# Side-chain swaps in a minibinder against 4a-hydroxytetrahydrobiopterin dehydratase

## The site

A surface that combines an exposed β-strand with a partly polar helix poses a problem of desolvation: a binder must cover its nonpolar patches while compensating for the water it strips from backbone groups and charged side chains. The target here, 4a-hydroxytetrahydrobiopterin dehydratase from an unclassified Rhodobacter, presents such a surface to a 75-residue minibinder. All structures and outcomes below are computed predictions, and none has been tested in the laboratory.

Target sequence: MSDQSFSSTICEACTIGAPSATPDELERFLALHSDWKLQAADDYRFLTRAYRFKNYAQALVFTNQVSAIAEAENHHPEITLAYGKATVQWWSHKIKNIHLSDLVFAARTDDIYQTLTIPKV

Starting binder: GPPAIVRIFQEDGEWVYRINLKVAKEYYGLSDEEAKEAAEAFAREALRLTGRKYEADFKQLDDDNYEIRIRFIPQ

The predicted pose of the binder on its target:
Amino acid sequence: MSDQSFSSTICEACTIGAPSATPDELERFLALHSDWKLQAADDYRFLTRAYRFKNYAQALVFTNQVSAIAEAENHHPEITLAYGKATVQWWSHKIKNIHLSDLVFAARTDDIYQTLTIPKV
Amino acid sequence: GPPAIVRIFQEDGEWVYRINLKVAKEYYGLSDEEAKEAAEAFAREALRLTGRKYEADFKQLDDDNYEIRIRFIPQ
Repeated sequence: MSDQSFSSTICEACTIGAPSATPDELERFLALHSDWKLQAADDYRFLTRAYRFKNYAQALVFTNQVSAIAEAENHHPEITLAYGKATVQWWSHKIKNIHLSDLVFAARTDDIYQTLTIPKV
Repeated sequence: GPPAIVRIFQEDGEWVYRINLKVAKEYYGLSDEEAKEAAEAFAREALRLTGRKYEADFKQLDDDNYEIRIRFIPQ
């Protein structure tokens, strides 16, 4: 796990009752995916990143592709869309915290973004 | 930044697309019909990519808020 890309990790051990991501896993993820921020709400922690796009159409394509991987694996982010911007939050509701699966899916969200044409203005 | 037009989240086992029709009109120049059509096409494309069977419910919550709720059917 420590040598592998988060995005390519198969999360077969992601089950109810699994522990939160370790400090080392979080530190490694944030070093590799530096546009993500770790934040805390009153009773949970989550990863968040905002993505910028040339226009609303590109933000919709991005959001559709993230939604598709979320549904395929039954692991859902929160996504907020505005003109030219999508904000994605990953966290595991059952533990109210960040699990390895959230790191995996956050990295896959970055891969989707990198595959799309990044707006230049 | 520009205000959010769509919020996408899971609630009560449903995948929810909530559209702010007022923002769509005031900031993006979309009529209610254009915003609803775009949101429905957007959700339909996302659902097509999953390949899963689903039920969809379409609701006007109030004058400013339109909602698409998706419940996937176990296979």

In the starting model, binder strand 1 pairs with the target strand through backbone hydrogen bonds to Ile79 and Leu81. Binder helix 2 lies against the target's helical face from Leu60 to Glu71, and binder Gln10 and Trp15 reach the target loop at His76. Each mutant is compared with the parent sequence, meaning the best design up to that point. Every swap is in the binder.

## Strand 1 and its surroundings

The first mutant combines p.Pro3Lys with p.Phe9Gly and is predicted to bind more weakly. In the parent, Pro3 only grazes target Ala82 and Tyr83, and Phe9 only grazes target Pro77 and Glu78. The mutant cannot be placed reliably on the target. Both swaps add backbone flexibility, which may unsettle strand 1, but their effects cannot be separated.

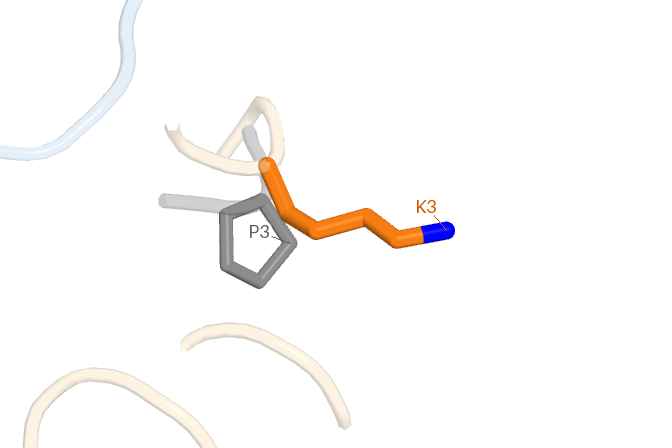
The p.Pro3Lys swap, with the old side chain in gray and the new one in orange; target residues, blue in these close-ups, are too distant to appear here. Each close-up shows one of several predicted models, with close polar atoms joined by dashes; the discussion ignores those that don't recur across predictions.

In helix 2, p.Phe42Asn is predicted to be tolerated. The phenyl ring rests against target Leu60, Thr63, Asn64 and Leu81, whereas the smaller amide keeps Leu60 and forms a hydrogen bond to Asn64. Binder Leu49 also loses target Ala68. The new polar bond may offset some lost packing, or the ring may contribute little in this arrangement.

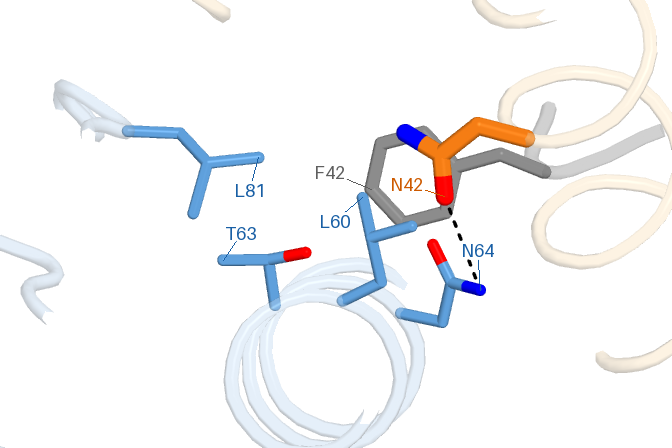
The p.Phe42Asn swap with target Leu60, Thr63, Asn64 and Leu81.

Pairing p.Pro2Lys with p.Ala4Ile leaves the modelled interaction about as strong as before. Pro2 lies against target Ala82 and Tyr83, while lysine only brushes Ala82. The larger Ile4 reaches target Thr80, which alanine scarcely meets, so a loss and a gain in this loop may cancel.

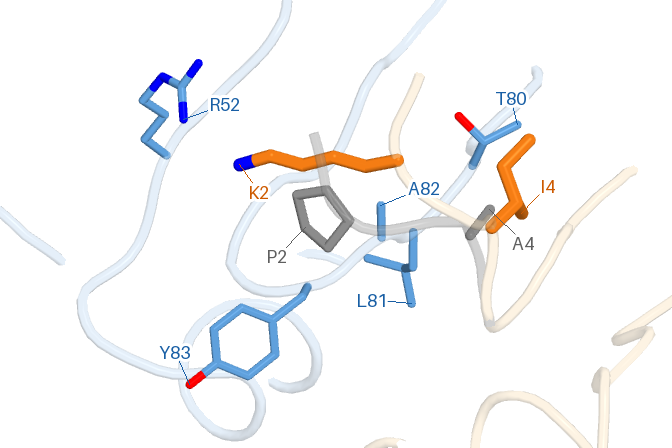
The p.Pro2Lys and p.Ala4Ile swaps with target Arg52, Thr80, Leu81, Ala82 and Tyr83.

The calculation neither favors nor disfavors p.Trp15Leu, in strand 2. The indole covers target Ser67 and His76, but leucine makes only a glancing contact with target Glu71. Elsewhere, binder Arg7 gains target Thr80 and binder Pro2 loses target Ala82. The tryptophan's contacts appear dispensable in this parent.

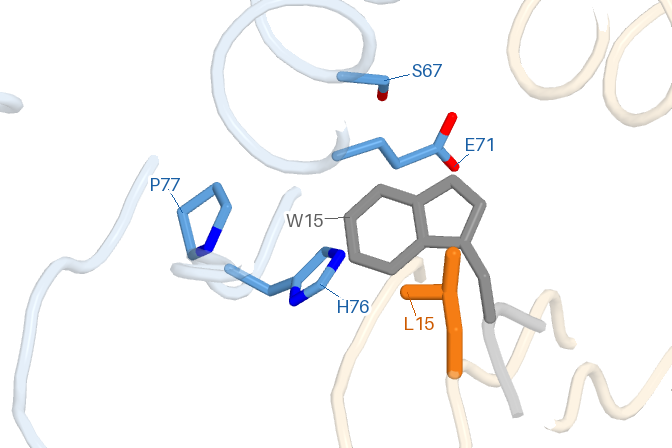
The p.Trp15Leu swap with target Ser67, Glu71, His76 and Pro77.

Together, p.Ile8Ala and p.Gln10Ile are predicted to destabilize the complex. In the parent, the Ile8 backbone bonds to target Ile79, and Gln10 both touches and hydrogen-bonds to target His76. No dependable binding arrangement emerges for the mutant. Alanine could make the same backbone bond, but it favors strand geometry less than isoleucine and fills less space. This mutant alone cannot show which swap is responsible.

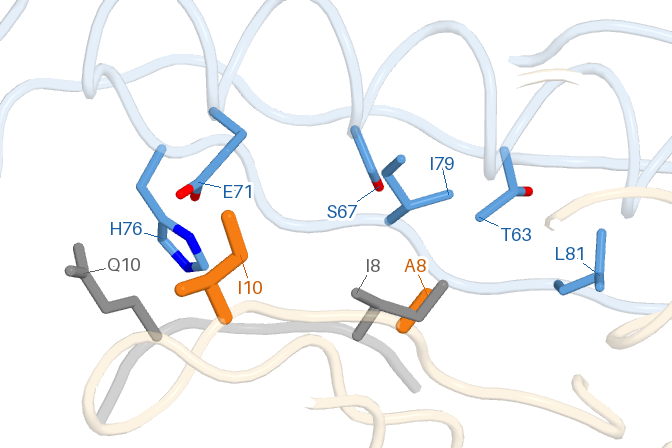
The p.Ile8Ala and p.Gln10Ile swaps with target Thr63, Ser67, Glu71, His76, Ile79 and Leu81.

## Helix 2 and the neighboring sheet

With p.Phe42Ile, predicted binding is essentially unchanged. Isoleucine retains target Leu60 but gives up Thr63, Asn64 and Leu81, while binder Glu45 comes to rest on target Asn64. Farther away, binder Pro2 loses target Tyr83, binder Ile5 loses target Tyr56, and binder Tyr28 loses its hydrogen bond to the Tyr83 backbone. These contacts appear to count for little here.

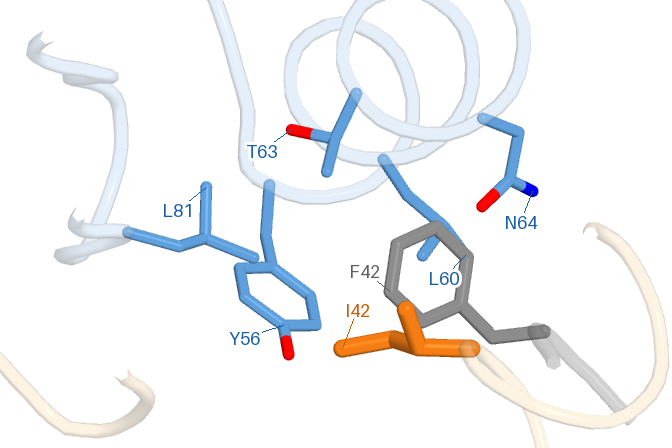
The p.Phe42Ile swap with target Tyr56, Leu60, Thr63, Asn64 and Leu81.

A mutant carrying both p.Phe42Ile and p.Phe72Tyr is also predicted to be tolerated. Ile42 again keeps only target Leu60, and Tyr72, in strand 4, lies against target Glu71 just as phenylalanine does. Binder Trp15 gains target Ala70, while the Ile5 contact with Tyr56, the Tyr28 hydrogen bond and the Leu49 contact with Ala68 disappear. Since p.Phe42Ile is neutral alone, the added hydroxyl seems to make little difference.

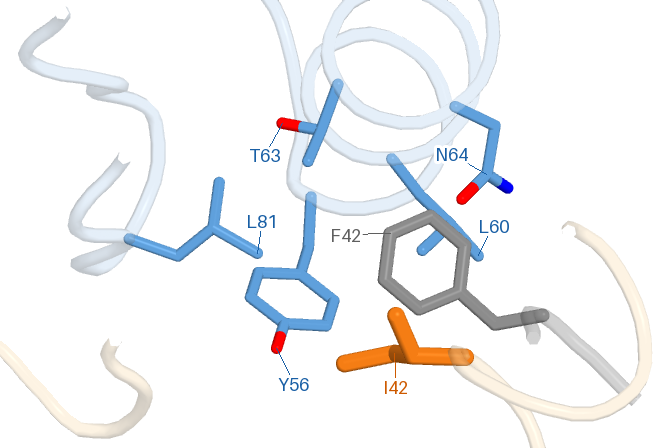
The p.Phe42Ile swap of this double mutant with target Tyr56, Leu60, Thr63, Asn64 and Leu81.

The modelled interaction gets neither stronger nor weaker with p.Phe9Trp. Phenylalanine skims target Pro77 and Glu78, and the larger indole skims only Pro77, so the extra bulk finds no new surface. Binder Leu49 and Thr50 lose target Ala68 and Glu71, respectively, at no evident cost.

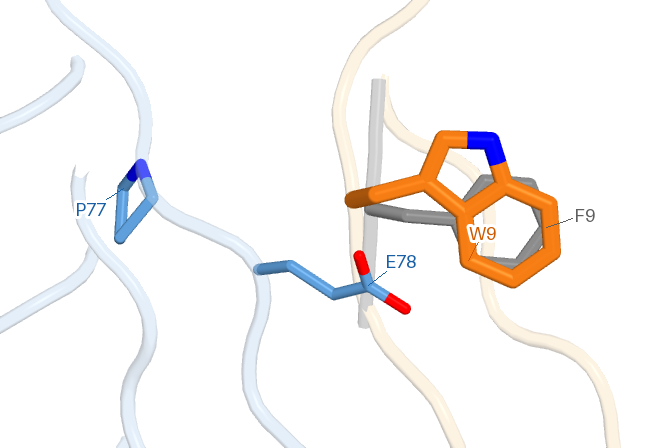
The p.Phe9Trp swap with target Pro77 and Glu78.

Combining p.Ala4Glu with p.Phe42Val has no clear effect on predicted binding. Glu4 extends to target Thr80, as isoleucine does, and Val42 keeps only target Leu60 of the ring's partners. Asparagine, isoleucine and valine are thus all accepted at position 42, which suggests that the starting design does not depend on a large aromatic group there.

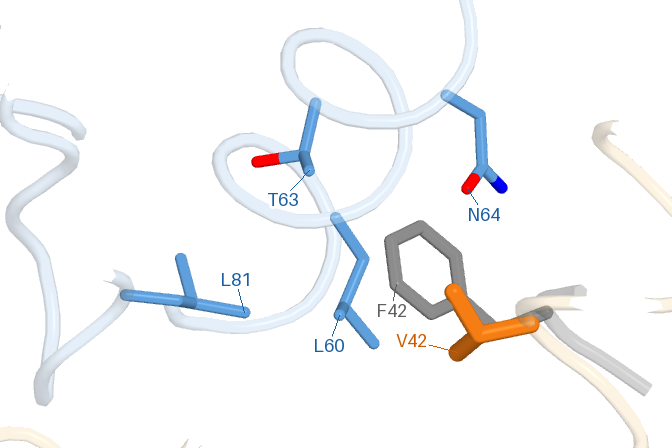
The p.Phe42Val swap of this double mutant with target Leu60, Thr63, Asn64 and Leu81.

## The His76 loop and the paired strands

The pair p.Gln10Ile and p.Arg52Ala is predicted to be tolerated. Ile10 stays against target His76 without a hydrogen bond, and shortening binder residue 52 removes its salt bridge to target Glu71. Binder Ile5 and Leu49 also lose target Tyr56 and Ala68. Neither polar link appears essential, perhaps because water is a good substitute partner. The result also points to p.Ile8Ala as the likelier cause of the earlier predicted destabilization, although that swap is never tested alone.

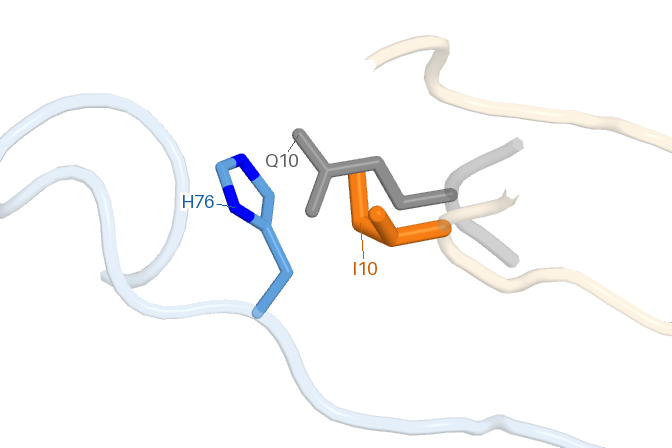
The p.Gln10Ile swap of this double mutant with target His76.

Shortening the same side chain with p.Gln10Asn leaves predicted affinity about level. Asparagine still touches target His76 but no longer hydrogen-bonds to it. Binder Phe9 gains target Glu78, while binder Ile5, Ala46 and Leu49 lose target Tyr56, Asn64 and Ala68, respectively. Again the hydrogen bond appears optional. None of the swaps so far is carried forward.

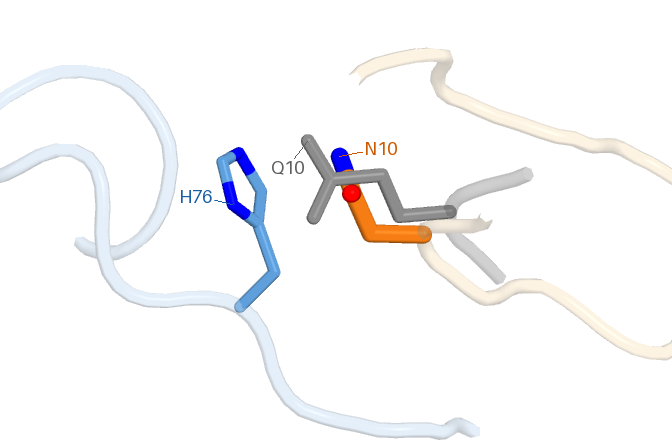
The p.Gln10Asn swap with target His76.

The mutant with p.Val6Leu and p.Gln10Phe is predicted to bind more tightly and becomes the parent sequence. Leu6 preserves valine's backbone bond and side-chain contact with target Leu81, while Phe10 replaces the hydrogen bond to target His76 with contact from an aromatic ring. Binder Phe9, Trp15 and Phe42 gain target Glu78, Ala70 and Tyr56, respectively. Binder Ile5 loses Tyr56, and both Phe42 and Ala46 lose target Asn64. Fuller nonpolar coverage of Leu81 or His76 could explain the gain, but neither swap is isolated.

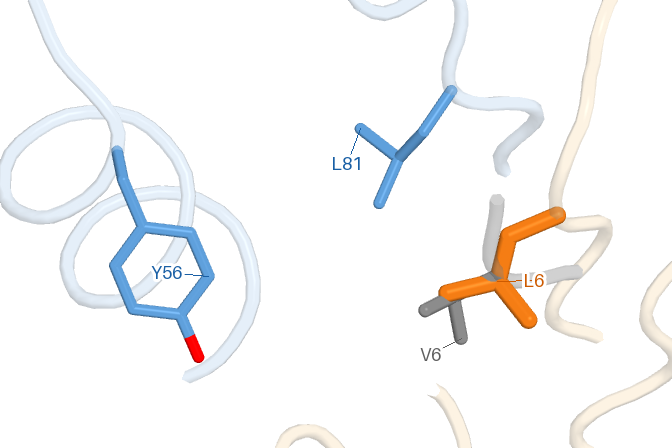
The p.Val6Leu swap of this double mutant with target Tyr56 and Leu81.

Adding p.Arg7Ile and p.Leu47Gln makes the modelled interaction much stronger, and both swaps are carried forward. Arg7 forms a salt bridge to target Glu78 and lies against Thr80, whereas isoleucine only brushes target Ile79 and Thr80. Residue 47, in helix 2, has no persistent target contact in either form.

The binder settles into a different position, bringing its Ile5, Ile8 and Trp15 against target Tyr56, Ile79 and Glu71, respectively. It gives up the Phe9 contact with Glu78, the Phe42 contact with Tyr56 and the Tyr28 bond to the Tyr83 backbone. The benefit may come from this reseating, aided by isoleucine's preference for strands or by an effect of Gln47 within the binder, but the swaps' separate roles are unknown.

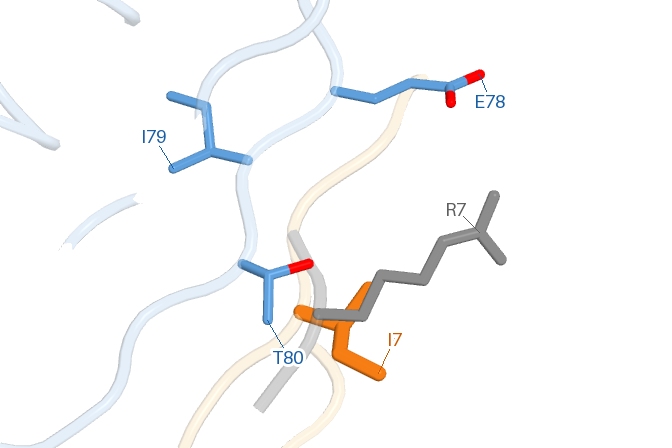
The p.Arg7Ile swap of this double mutant with target Glu78, Ile79 and Thr80.

## The sheet facing Glu71, Leu81 and Asn64

In this parent, p.Phe72Leu is predicted to be severely damaging. Leucine still touches target Glu71, so the local contact does not explain the loss. The binder moves, however: its Ile5 and Leu30 leave target Tyr56 and its Trp15 leaves target Pro77, while its Ile7 and Leu49 pick up target Glu78 and Asn64. An aromatic ring at position 72 may help hold the binder in place, consistent with the earlier acceptance of tyrosine.

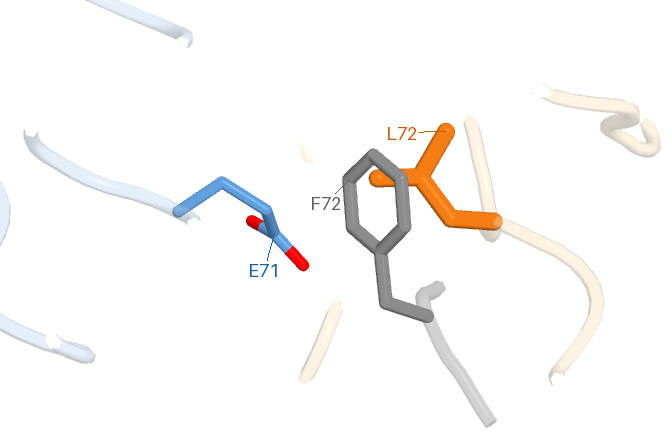
The p.Phe72Leu swap with target Glu71.

The calculation strongly disfavors p.Trp15Lys. The indole now spans target Ser67, Ala70, Glu71, His76 and Pro77 and hydrogen-bonds to Glu71, while lysine offers only a salt bridge to Glu71. The binder again shifts. Its Ile5 and Leu30 lose target Tyr56 and its Ala38 loses target Leu60, although Ile7 gains Glu78, Phe42 gains Leu60 and the Tyr28 hydrogen bond returns. A flexible charged chain apparently cannot replace the broad ring. Leucine is tolerated in the starting design, so the difference may reflect tryptophan's wider role in this parent, lysine's charge, or both.

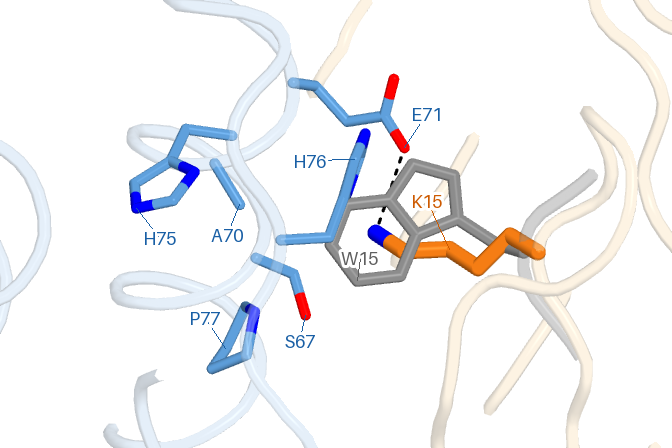
The p.Trp15Lys swap with target Ser67, Ala70, Glu71, His75, His76 and Pro77.

The isomeric swap p.Leu6Ile is predicted to be advantageous and is kept in the parent sequence. Both residues make a backbone hydrogen bond and a side-chain contact with target Leu81, so the contacts do not account for the gain. Isoleucine may combine the strand-favoring β-branch of valine with the bulk of leucine.

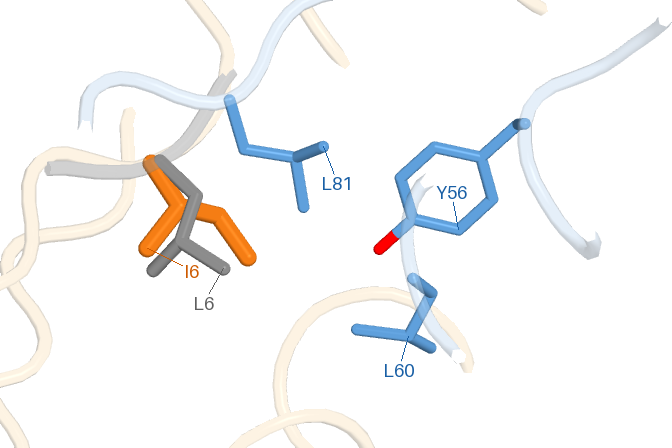
The p.Leu6Ile swap with target Tyr56, Leu60 and Leu81.

With p.Tyr17Leu, in strand 2, the modelled interaction gets weaker. Tyrosine hydrogen-bonds to target Asn64, whereas leucine has no lasting contact with the target. The backbone of binder Ala38 loses its hydrogen bond to Asn64 as well. Tyrosine may therefore help hold the target's amide where both partners can satisfy it.

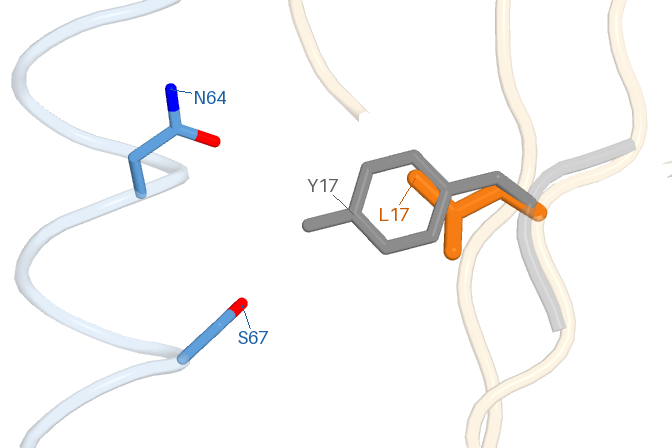
The p.Tyr17Leu swap with target Asn64 and Ser67.

## The complete interface

The best design is the p.Leu6Ile mutant, which differs from the start by p.Val6Ile, p.Arg7Ile, p.Gln10Phe and p.Leu47Gln. It is predicted to bind much more tightly than the starting binder, and its interface is modelled with confidence.

Final binder: GPPAIIIIFFEDGEWVYRINLKVAKEYYGLSDEEAKEAAEAFAREAQRLTGRKYEADFKQLDDDNYEIRIRFIPQ

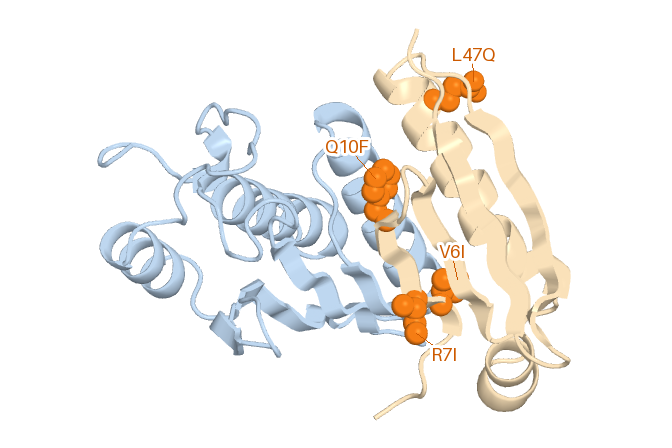
The final complex, with the target in pale blue, the binder in pale orange and side chains that differ from the start as orange spheres.

The predictions favor a binder that pairs with the target strand at Ile79 and Leu81 through nonpolar, β-branched residues, here Ile5, Ile6 and Ile8, with Ile5 also reaching target Tyr56. They favor tryptophan at binder position 15, between the target helix and the His76 loop, an aromatic ring at 72 beside target Glu71, and tyrosine at 17 to hydrogen-bond with target Asn64. Binder helix 2 covers the target's helical face, including Ala68 and Ala72, with Phe42, Ala46, Leu49 and Thr50, although position 42 is permissive in the starting design. Phe10, Ile7 and Gln47 belong to the favored combination, but each enters with a second swap.

The calculation disfavors lysine at 15 and leucine at 17 or 72, as well as the double mutants that put glycine or alanine into strand 1. Salt bridges earn little here: those to target Glu78 and Glu71 can each be removed in a double mutant without predicted harm, and a new one does not make up for losing the tryptophan. Overall, the predictions favor a well-formed strand, close nonpolar and aromatic contact, and hydrogen-bond partners for target Asn64.